# Designing a minibinder against a Sphingomonadales DUF4154 domain-containing protein

Target sequence: MRATRLFFALCAVAVSVPSASAGTGRQASEDAVKAAFLPKFVRYIELPASVRPEAGQPFYLCVIGRDPFGQGLDRAAANEIVDGRPIAVRRFANADAAAVTGCHAAYVAGTNAQQTTQILATLRRQPTLTITDSRWGQPRGMIHFAVEGARVRFHIDDAAAAGDGIGISSRLLALAVDVKQRPQ

Starting binder: DRDRRRYYRELRRFFPDMDDDIVYLLYLAFNPNGEWTRAERADLLRIRRRYYRFRDRYRRRRRAA

Predicted complex (target, then binder):
């Protein structure tokens, strides 16, 4: 007779299974693609003479507010030389007008839509290429990232760029989902 | 590596005059394996039409100048 079944307390060893989220993996891939786009946008714009980099000055690509890219953006930017100039990545938590005056291009991602709009308004004091992202809300700069069918796409407001004297190459315009045309 | 080179060649045949930088961005945005879905193919066709439309306008303006 029967039966040394030790009731092992089935306190299963709590194997902490990392909760892998499909959304997290998809977002990391999207951010890597956006990080590759940002330095290329700098290559395909023309700034007005009043704000072009001076001799020995880099192109300043700014990230204002949220930074989803981390060092991946710095690595992507390090691969680019534009008109004999490197791209320098700069990061700001907010748009302090004095601090962001040197930005030639800016990725703008406030903590909410209101802050994004405020940062964009500050940047309009000078010709700066503004880039926004539908991930952070509806406010739009001159280039606005959107994801369609798991692909990174973007809209271009060429009318807004023209209003600040910024030229955008037709080669980049061709890639946009749509283009808000500049006045003739 | 091998797939990337094949994908670039196929994308290059679809966009014969496009910059290497732009072809690379299309690669990143659409299909790293070189096979396009029906929706992706439609979008690439729209991009191609727009690209050559802009190029044709540029060529006409240069001749007129």
């Amino acid at each position: 007779m029967r039966a040394t079944r030790l009731f092992f307390a089935l306190c299963a060893v709590a194997v902490s299974v990392p909760s892998a989220s499909a959304g997290t993996g998809r977002q990391a891939s999207e951010d890597a693609v956006k990080a590759a786009f940002l330095p290329k946008f700098v290559r395909y714009i023309e700034l007005p003479a009043s704000v072009r980099p001076e001799a020995g000055q880099p192109f300043y690509l700014c990230v204002i507010g949220r930074d989803p890219f981390g060092q991946g953006l710095d690595r992507a930017a390090a691969n680019e030389i534009v008109d004999g100039r490197p791209i320098a990545v700069r990061r700001f938590a907010n748009a302090d007008a004095a601090a962001v005056t040197g930005c030639h291009a800016a990725y703008v991602a406030g903590t909410n839509a209101q802050q994004t709009t405020q940062i964009l308004a500050t940047l309009r004091r000078q010709p700066t290429l503004t880039i926004t992202d539908s991930r952070w809300g509806q406010p739009r700069g001159m280039i606005h990232f959107a994801v369609e069918g798991a692909r990174v796409r973007f809209h271009i407001d060429d009318a807004a760029a023209a209003g600040d004297g910024i030229g955008i190459s037709s080669r980049l315009l061709a890639l946009a989902v749509d283009v808000k045309q500049r006045p003739q | 590596d091998r797939d990337r080179r094949r994908y670039y060649r196929e994308l290059r045949r679809f966009f014969p005059d496009m910059d290497d930088d732009i072809v690379y961005l299309l690669y990143l945005a659409f299909n790293p394996n070189g096979e396009w879905t029906r929706a992706e193919r439609a979008d690439l066709l729209r991009i191609r039409r727009r690209y050559y439309r802009f190029r044709d306008r540029y060529r006409r303006r240069r001749r007129a100048a």

All structures and binding outcomes described here were predicted computationally, not measured.

## 1. Positions 19 and 25

The first variant changed D to S at position 19 and L to N at position 25. The binder's D19 had hydrogen-bonded to target Y44 and formed a salt bridge with R171, while L25 lay against target F37 and K40.

Predicted binding was sharply reduced, and no reliable complex emerged. Losing the charge or putting a polar amide against an aromatic surface could each have been responsible.

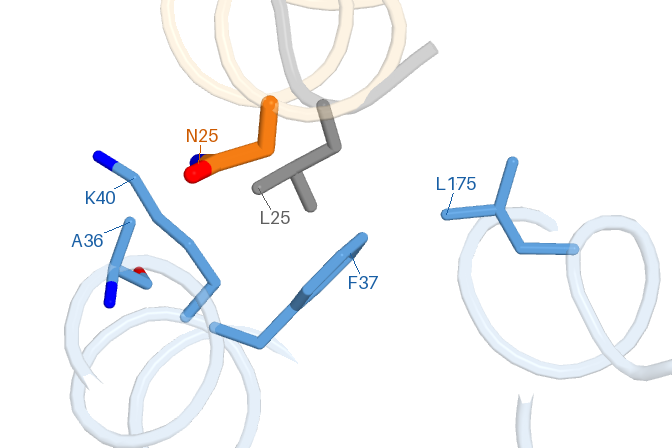
L to N at position 25 near target F37 and K40, with the old side chain gray, the new one orange and target residues blue. Here and below, any dashes link polar atoms that lie close in one sampled model; a bond that most other predictions lack is treated as absent in the text.

## 2. Positions 19, 28 and 29

Returning to the start, this variant changed D to Y at position 19, L to A at 28 and A to L at 29. D19 had engaged target Y44 and R171, L28 had rested on V33, and A29 had grazed F37, R151 and V152.

The predicted loss was large, again without a dependable pose. Both variants lacking D19 had now fared badly, suggesting a role for its carboxylate, though neither tested it alone.

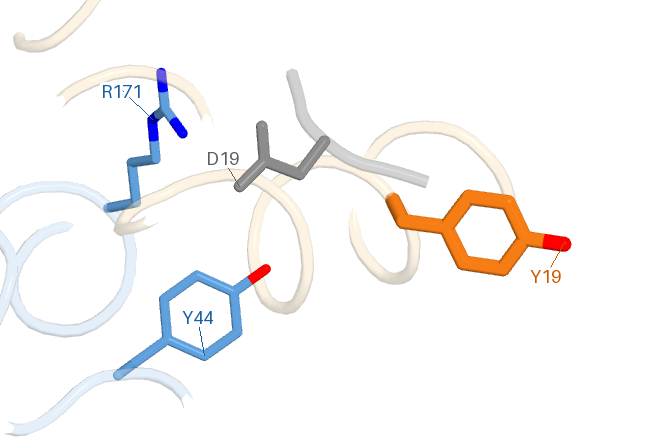
D to Y at position 19 near target Y44 and R171, with the variant laid onto the earlier pose.

## 3. Positions 30 and 51

Next came F to L at position 30 and Y to H at position 51. F30 had lain against target R153, and Y51 against R171 and A174.

This pair was expected to hurt badly, and the binder could not be placed with confidence. Broad aromatic rings sit well against arginine, so the smaller replacements may have offered too little surface.

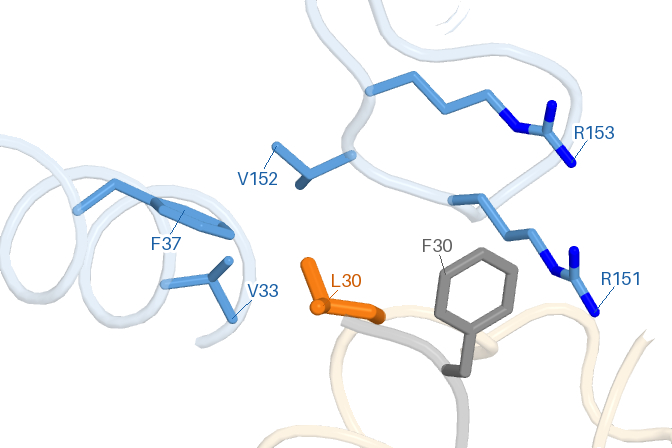
F to L at position 30 near target R151, V152 and R153.

## 4. Positions 30 and 62

This variant changed F to Y at position 30, the ring beside target R153, and R to D at position 62, which had no stable contact.

It was predicted to bind more tightly and became the working design. Y30 stayed on R153, while D62 remained free. The binder shifted, bringing M18 and I22 against target R171 and the N31 backbone into a hydrogen bond with R151, while L28 left V33. Keeping a ring while adding a hydroxyl may have suited R153, but trimming the binder's positive charge could also have helped.

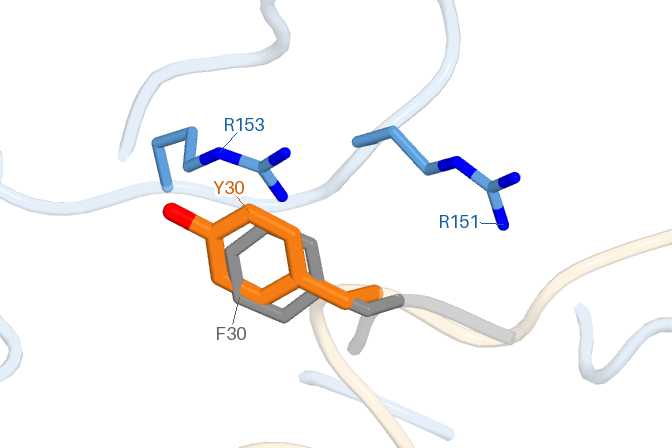
F to Y at position 30 beside target R151 and R153.

## 5. Positions 22 and 62

The changes were I to V at position 22, which had contacted target Y44, R171 and L175, and D to P at the unengaged position 62.

Predicted binding was reduced, so the working design stood. The pose moved, although V22 kept the same partners and P62 found none. Valine may have filled the space less well, or the tail may have suffered from stiffening or losing its acid.

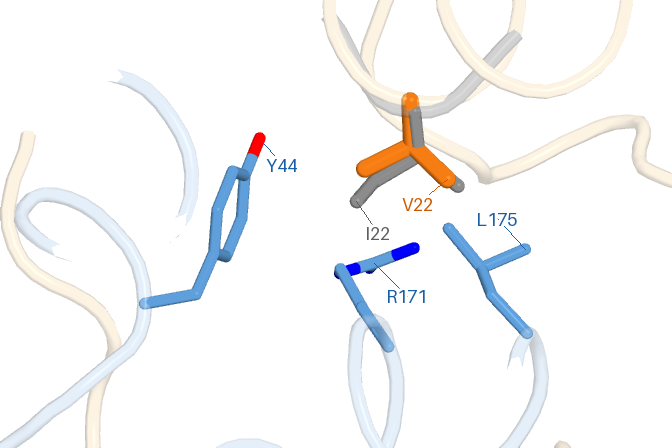
I to V at position 22 among target Y44, R171 and L175.

## 6. Positions 21 and 62

Here D went to I at position 21 and D to H at position 62. D21 had lain against target K40 and Y44 and formed salt bridges with K40 and R43, though close to the like-charged E80. D62 had no steady partner.

The variant was predicted to bind far more weakly and had no trustworthy pose. Isoleucine cannot pair with basic residues, making position 21 the likelier cause.

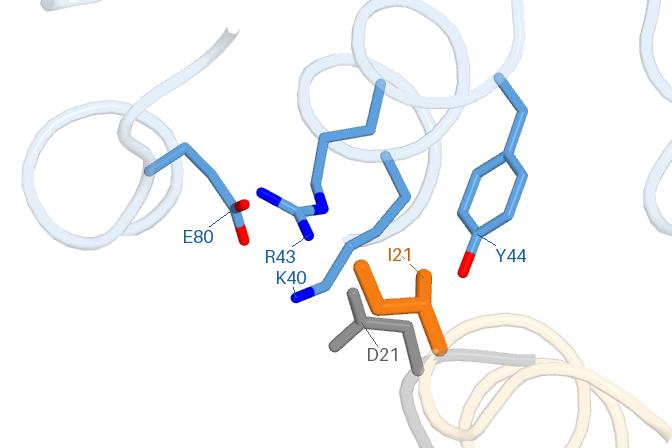
D to I at position 21 near target K40, R43, Y44 and E80, with the variant laid onto the earlier pose.

## 7. Positions 27 and 32

This variant changed Y to F at position 27, which had no lasting target contact, and P to L at position 32, which had brushed target R26 and R151.

Predicted binding improved, and both changes were kept. Neither new residue engaged the target. Elsewhere, the binder's A29 traded a hydrogen bond to target R153 for a backbone-to-backbone one with V152, D21 hydrogen-bonded to Y44, L25 exchanged L175 for A36, and N31 released R151. The benefit was probably indirect, perhaps through resettling of the second helix and following loop.

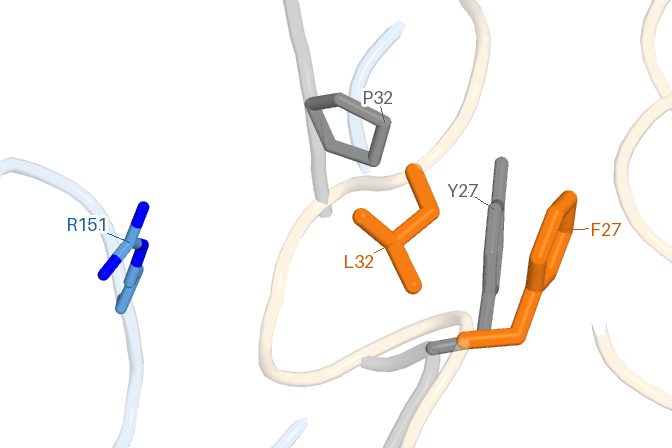
Y to F at position 27 and P to L at position 32, with target R151.

## 8. Positions 54, 63 and 65

The next variant changed F to Y at position 54, R to F at 63 and A to R at 65. F54 had contacted target S170, L173 and V179, R63 had no regular partner, and A65 had only skimmed D83.

The result was a predicted gain, giving a new working design. Y54 sat on target L173 and A174, and the tail docked. F63 nestled among target Y44, I45, I168 and S169, its backbone hydrogen-bonding to S169. R65 made backbone hydrogen bonds to target R43 and salt bridges with E46 and D83, while the R61 backbone bonded to S169 and S170.

An aromatic ring on a hydrophobic patch and an arginine beside acids plausibly outweighed the loosening around binder positions 18 to 21, although no change was isolated.

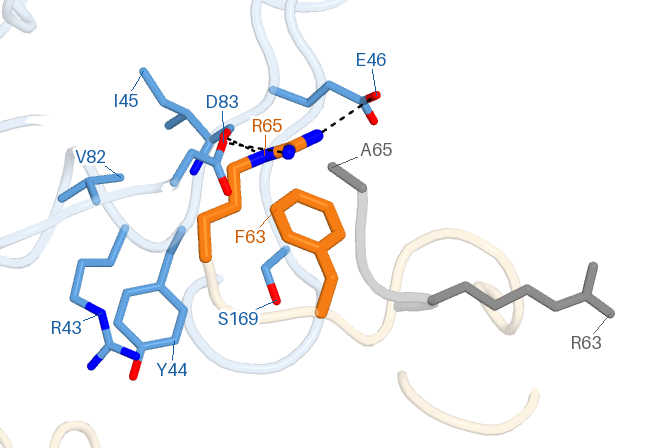
R to F at position 63 and A to R at position 65 near target Y44, I45, E46 and D83, with the old binder laid onto the new pose.

## 9. Positions 25, 63 and 65

This variant changed L to F at position 25, F to L at 63 and R to V at 65. L25 had touched target F37 and K40, F63 the patch around Y44 and I168, and R65 both R43 and the neighboring acids.

Predicted binding fell steeply, and the pose shifted. F25 additionally reached target F41, Y44 and L175, but A29 lost its backbone bond to V152. L63 touched only I45 and E46, and V65 only Y44. Losing the tail's ring and salt bridges probably contributed.

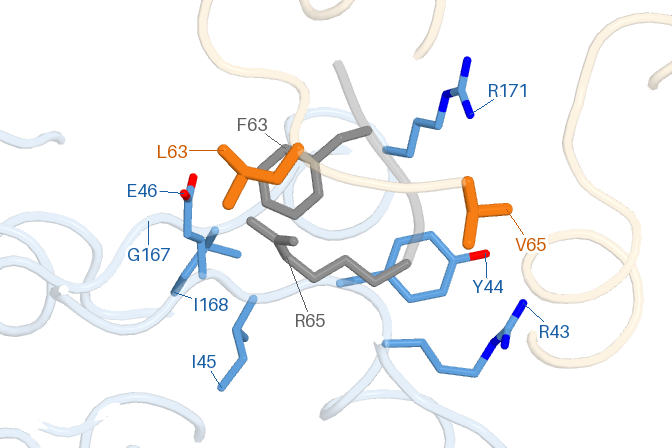
F to L at position 63 and R to V at position 65 near target R43, Y44, I45 and E46.

## 10. Positions 25, 27 and 63

Starting again from the working design, L became F at position 25, F became M at 27 and F became K at 63. L25 had met target F37 and K40, F27 had been unengaged, and F63 had covered the patch at Y44 and I168.

Another large predicted loss followed. F25 spread onto target F41, Y44, L172 and L175, A29 again released V152, and neither M27 nor K63 held any contact. The vacated patch was a likely cause, but both variants lacking F63 also carried F25, which could have shared the blame.

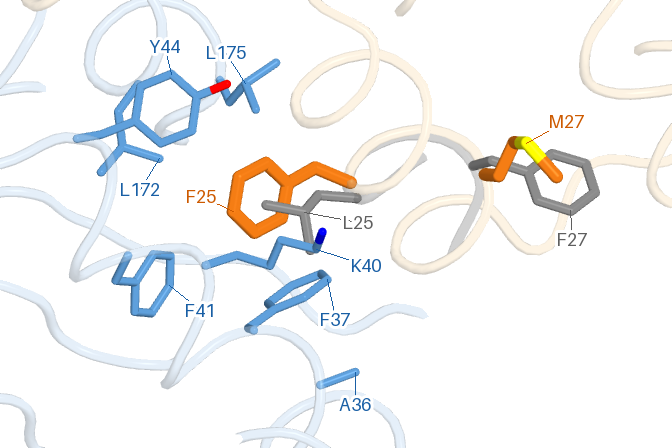
L to F at position 25 and F to M at position 27, with target F37, F41, Y44 and L175.

## 11. Positions 4, 8 and 47

The changes were R to V at position 4, Y to I at 8 and I to L at 47. All had been marginal, with R4 grazing target A14, Y8 grazing F7, and I47 grazing A174 and L175.

They were expected to hurt considerably. V4 and I8 made no steady contact, and L47 settled on target L175. The binder's E40 lost its salt bridge with target R151 to D43, and D19 moved from Y44 toward R171. These rearrangements hardly explained so large a drop; the β-branched residues may have weakened the first helix.

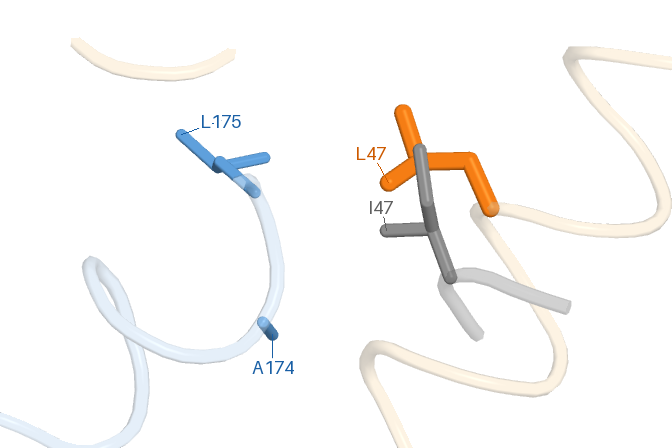
I to L at position 47 beside target A174 and L175.

## 12. Positions 43 and 55

This variant changed D to E at position 43 and R to Y at position 55, which had lightly touched target R153 and S170, respectively.

It was predicted to bind much more weakly. The longer E43 formed a salt bridge with target R153, Y55 remained at the margin, and the binder's Y58 came off target L173. The contacts offered no convincing explanation.

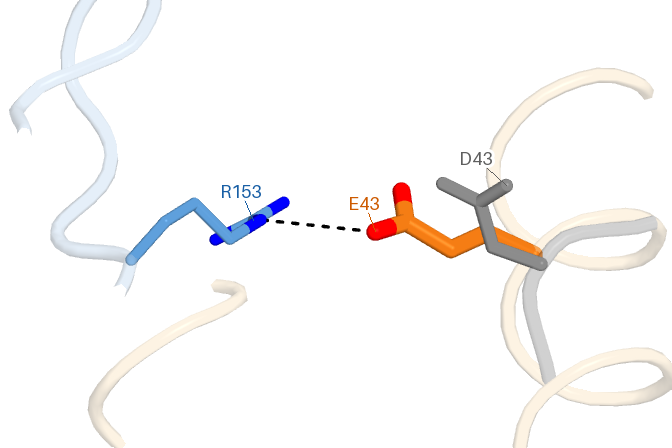
D to E at position 43 beside target R153.

## 13. Positions 25, 33 and 64

Here L became M at position 25, N became R at 33 and A became R at 64. L25 had contacted target F37 and K40, N33 nothing consistently, and A64 target Y44.

Predicted binding improved, and all three changes entered the working design. M25 extended to target F41, Y44 and L175, while Y24 gained K40, L28 gained F37, and A29 lost F37 and V152. R33 stayed free, and R64 lay on target R43 and Y44 despite nearby positive charges.

Flexible methionine may have suited this hydrophobic groove. However, phenylalanine had made similar contacts in variants with large predicted losses, so the intact tail anchor or the new arginines may have mattered as much.

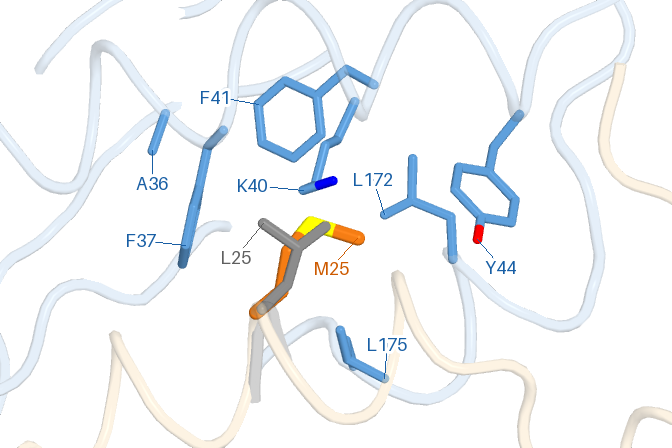
L to M at position 25 among target F37, K40, F41, Y44 and L175.

## 14. Positions 29 and 40

This variant changed A to Q at position 29 and E to D at position 40. A29 had sat at the edge of target F37, R151 and V152, and E40 had formed a salt bridge with R151.

The outcome was a predicted loss. Yet Q29 met target F37 and hydrogen-bonded to the V152 backbone, D40 kept the salt bridge, and D43 gained one with R153. As with leucine earlier, extra bulk at 29 may have been unwelcome, but the contacts did not show why.

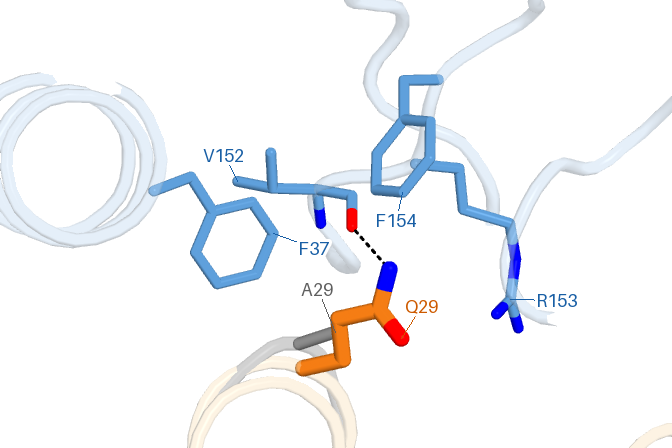
A to Q at position 29 near target F37, V152 and R153.

## 15. Positions 10 and 24

Next were E to F at position 10, which had no stable target contact, and Y to F at position 24, which had lain along target K40.

Predicted binding was reduced. F24 stayed on K40, F10 found no partner, and Y51 gained target R171. With the interface so little altered, the cost may have come from replacing polar groups with exposed hydrophobic surface.

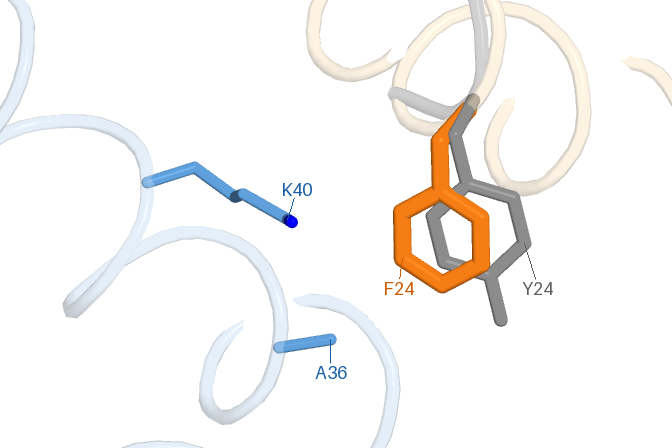
Y to F at position 24 beside target A36 and K40.

## 16. Positions 3, 43 and 51

This variant changed D to R at position 3, D to E at 43 and Y to L at 51. Neither aspartate had held a steady contact, while Y51 had rested on target A174.

The combination was expected to hurt substantially. R3 stayed free, E43 again paired with target R153, and L51 touched R171 and A174. A29 regained F37 and V152, but the R61 backbone lost a hydrogen bond to target S170. Introducing E43 and replacing Y51 had each accompanied a large predicted loss before, so either was suspect.

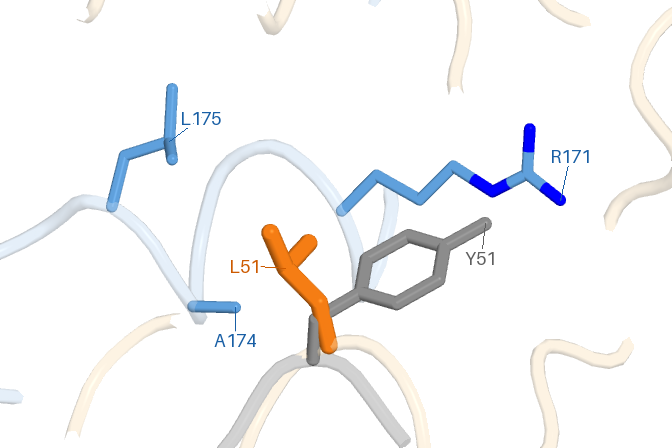
Y to L at position 51 near target R171, A174 and L175.

## What the target wants from a binder

The best design was variant 13, which also carried the changes from variants 4, 7 and 8. It had a confidently modelled interface and was predicted to bind far more tightly than the start.

Final binder: DRDRRRYYRELRRFFPDMDDDIVYMLFLAYNLRGEWTRAERADLLRIRRRYYRYRDRYRRRDFRR

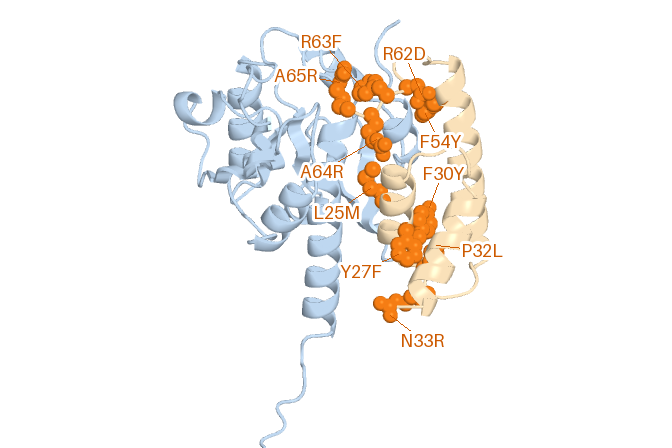
The final complex, with the target pale blue, the binder pale orange and side chains differing from the start as orange spheres.

The predictions favored a hydrophobic center, with the binder's I22, M25, L26 and L28 covering the target surface formed by V33, F37, F41, Y44 and L175. Acids bordered it: binder D19 and D62 paired with target R171, D21 with K40 and R43, and E40 with R151. Tyrosines suited the flanks, with Y30 against target R151 and R153, and Y51 and Y54 on the L173–A174 surface.

They also favored a docked tail, with an aromatic residue at 63 against target Y44, I45 and I168, an arginine at 65 near E46, and backbone hydrogen bonds to R43, S169 and S170.

The predictions argued against removing the acids at 19 and 21, replacing the large rings at 30, 51 or 63 with smaller or nonaromatic side chains, shortening I22, enlarging A29 or lengthening D43. Because every variant combined changes, these preferences remained inferences, and an added contact or salt bridge was by itself a poor guide to predicted binding.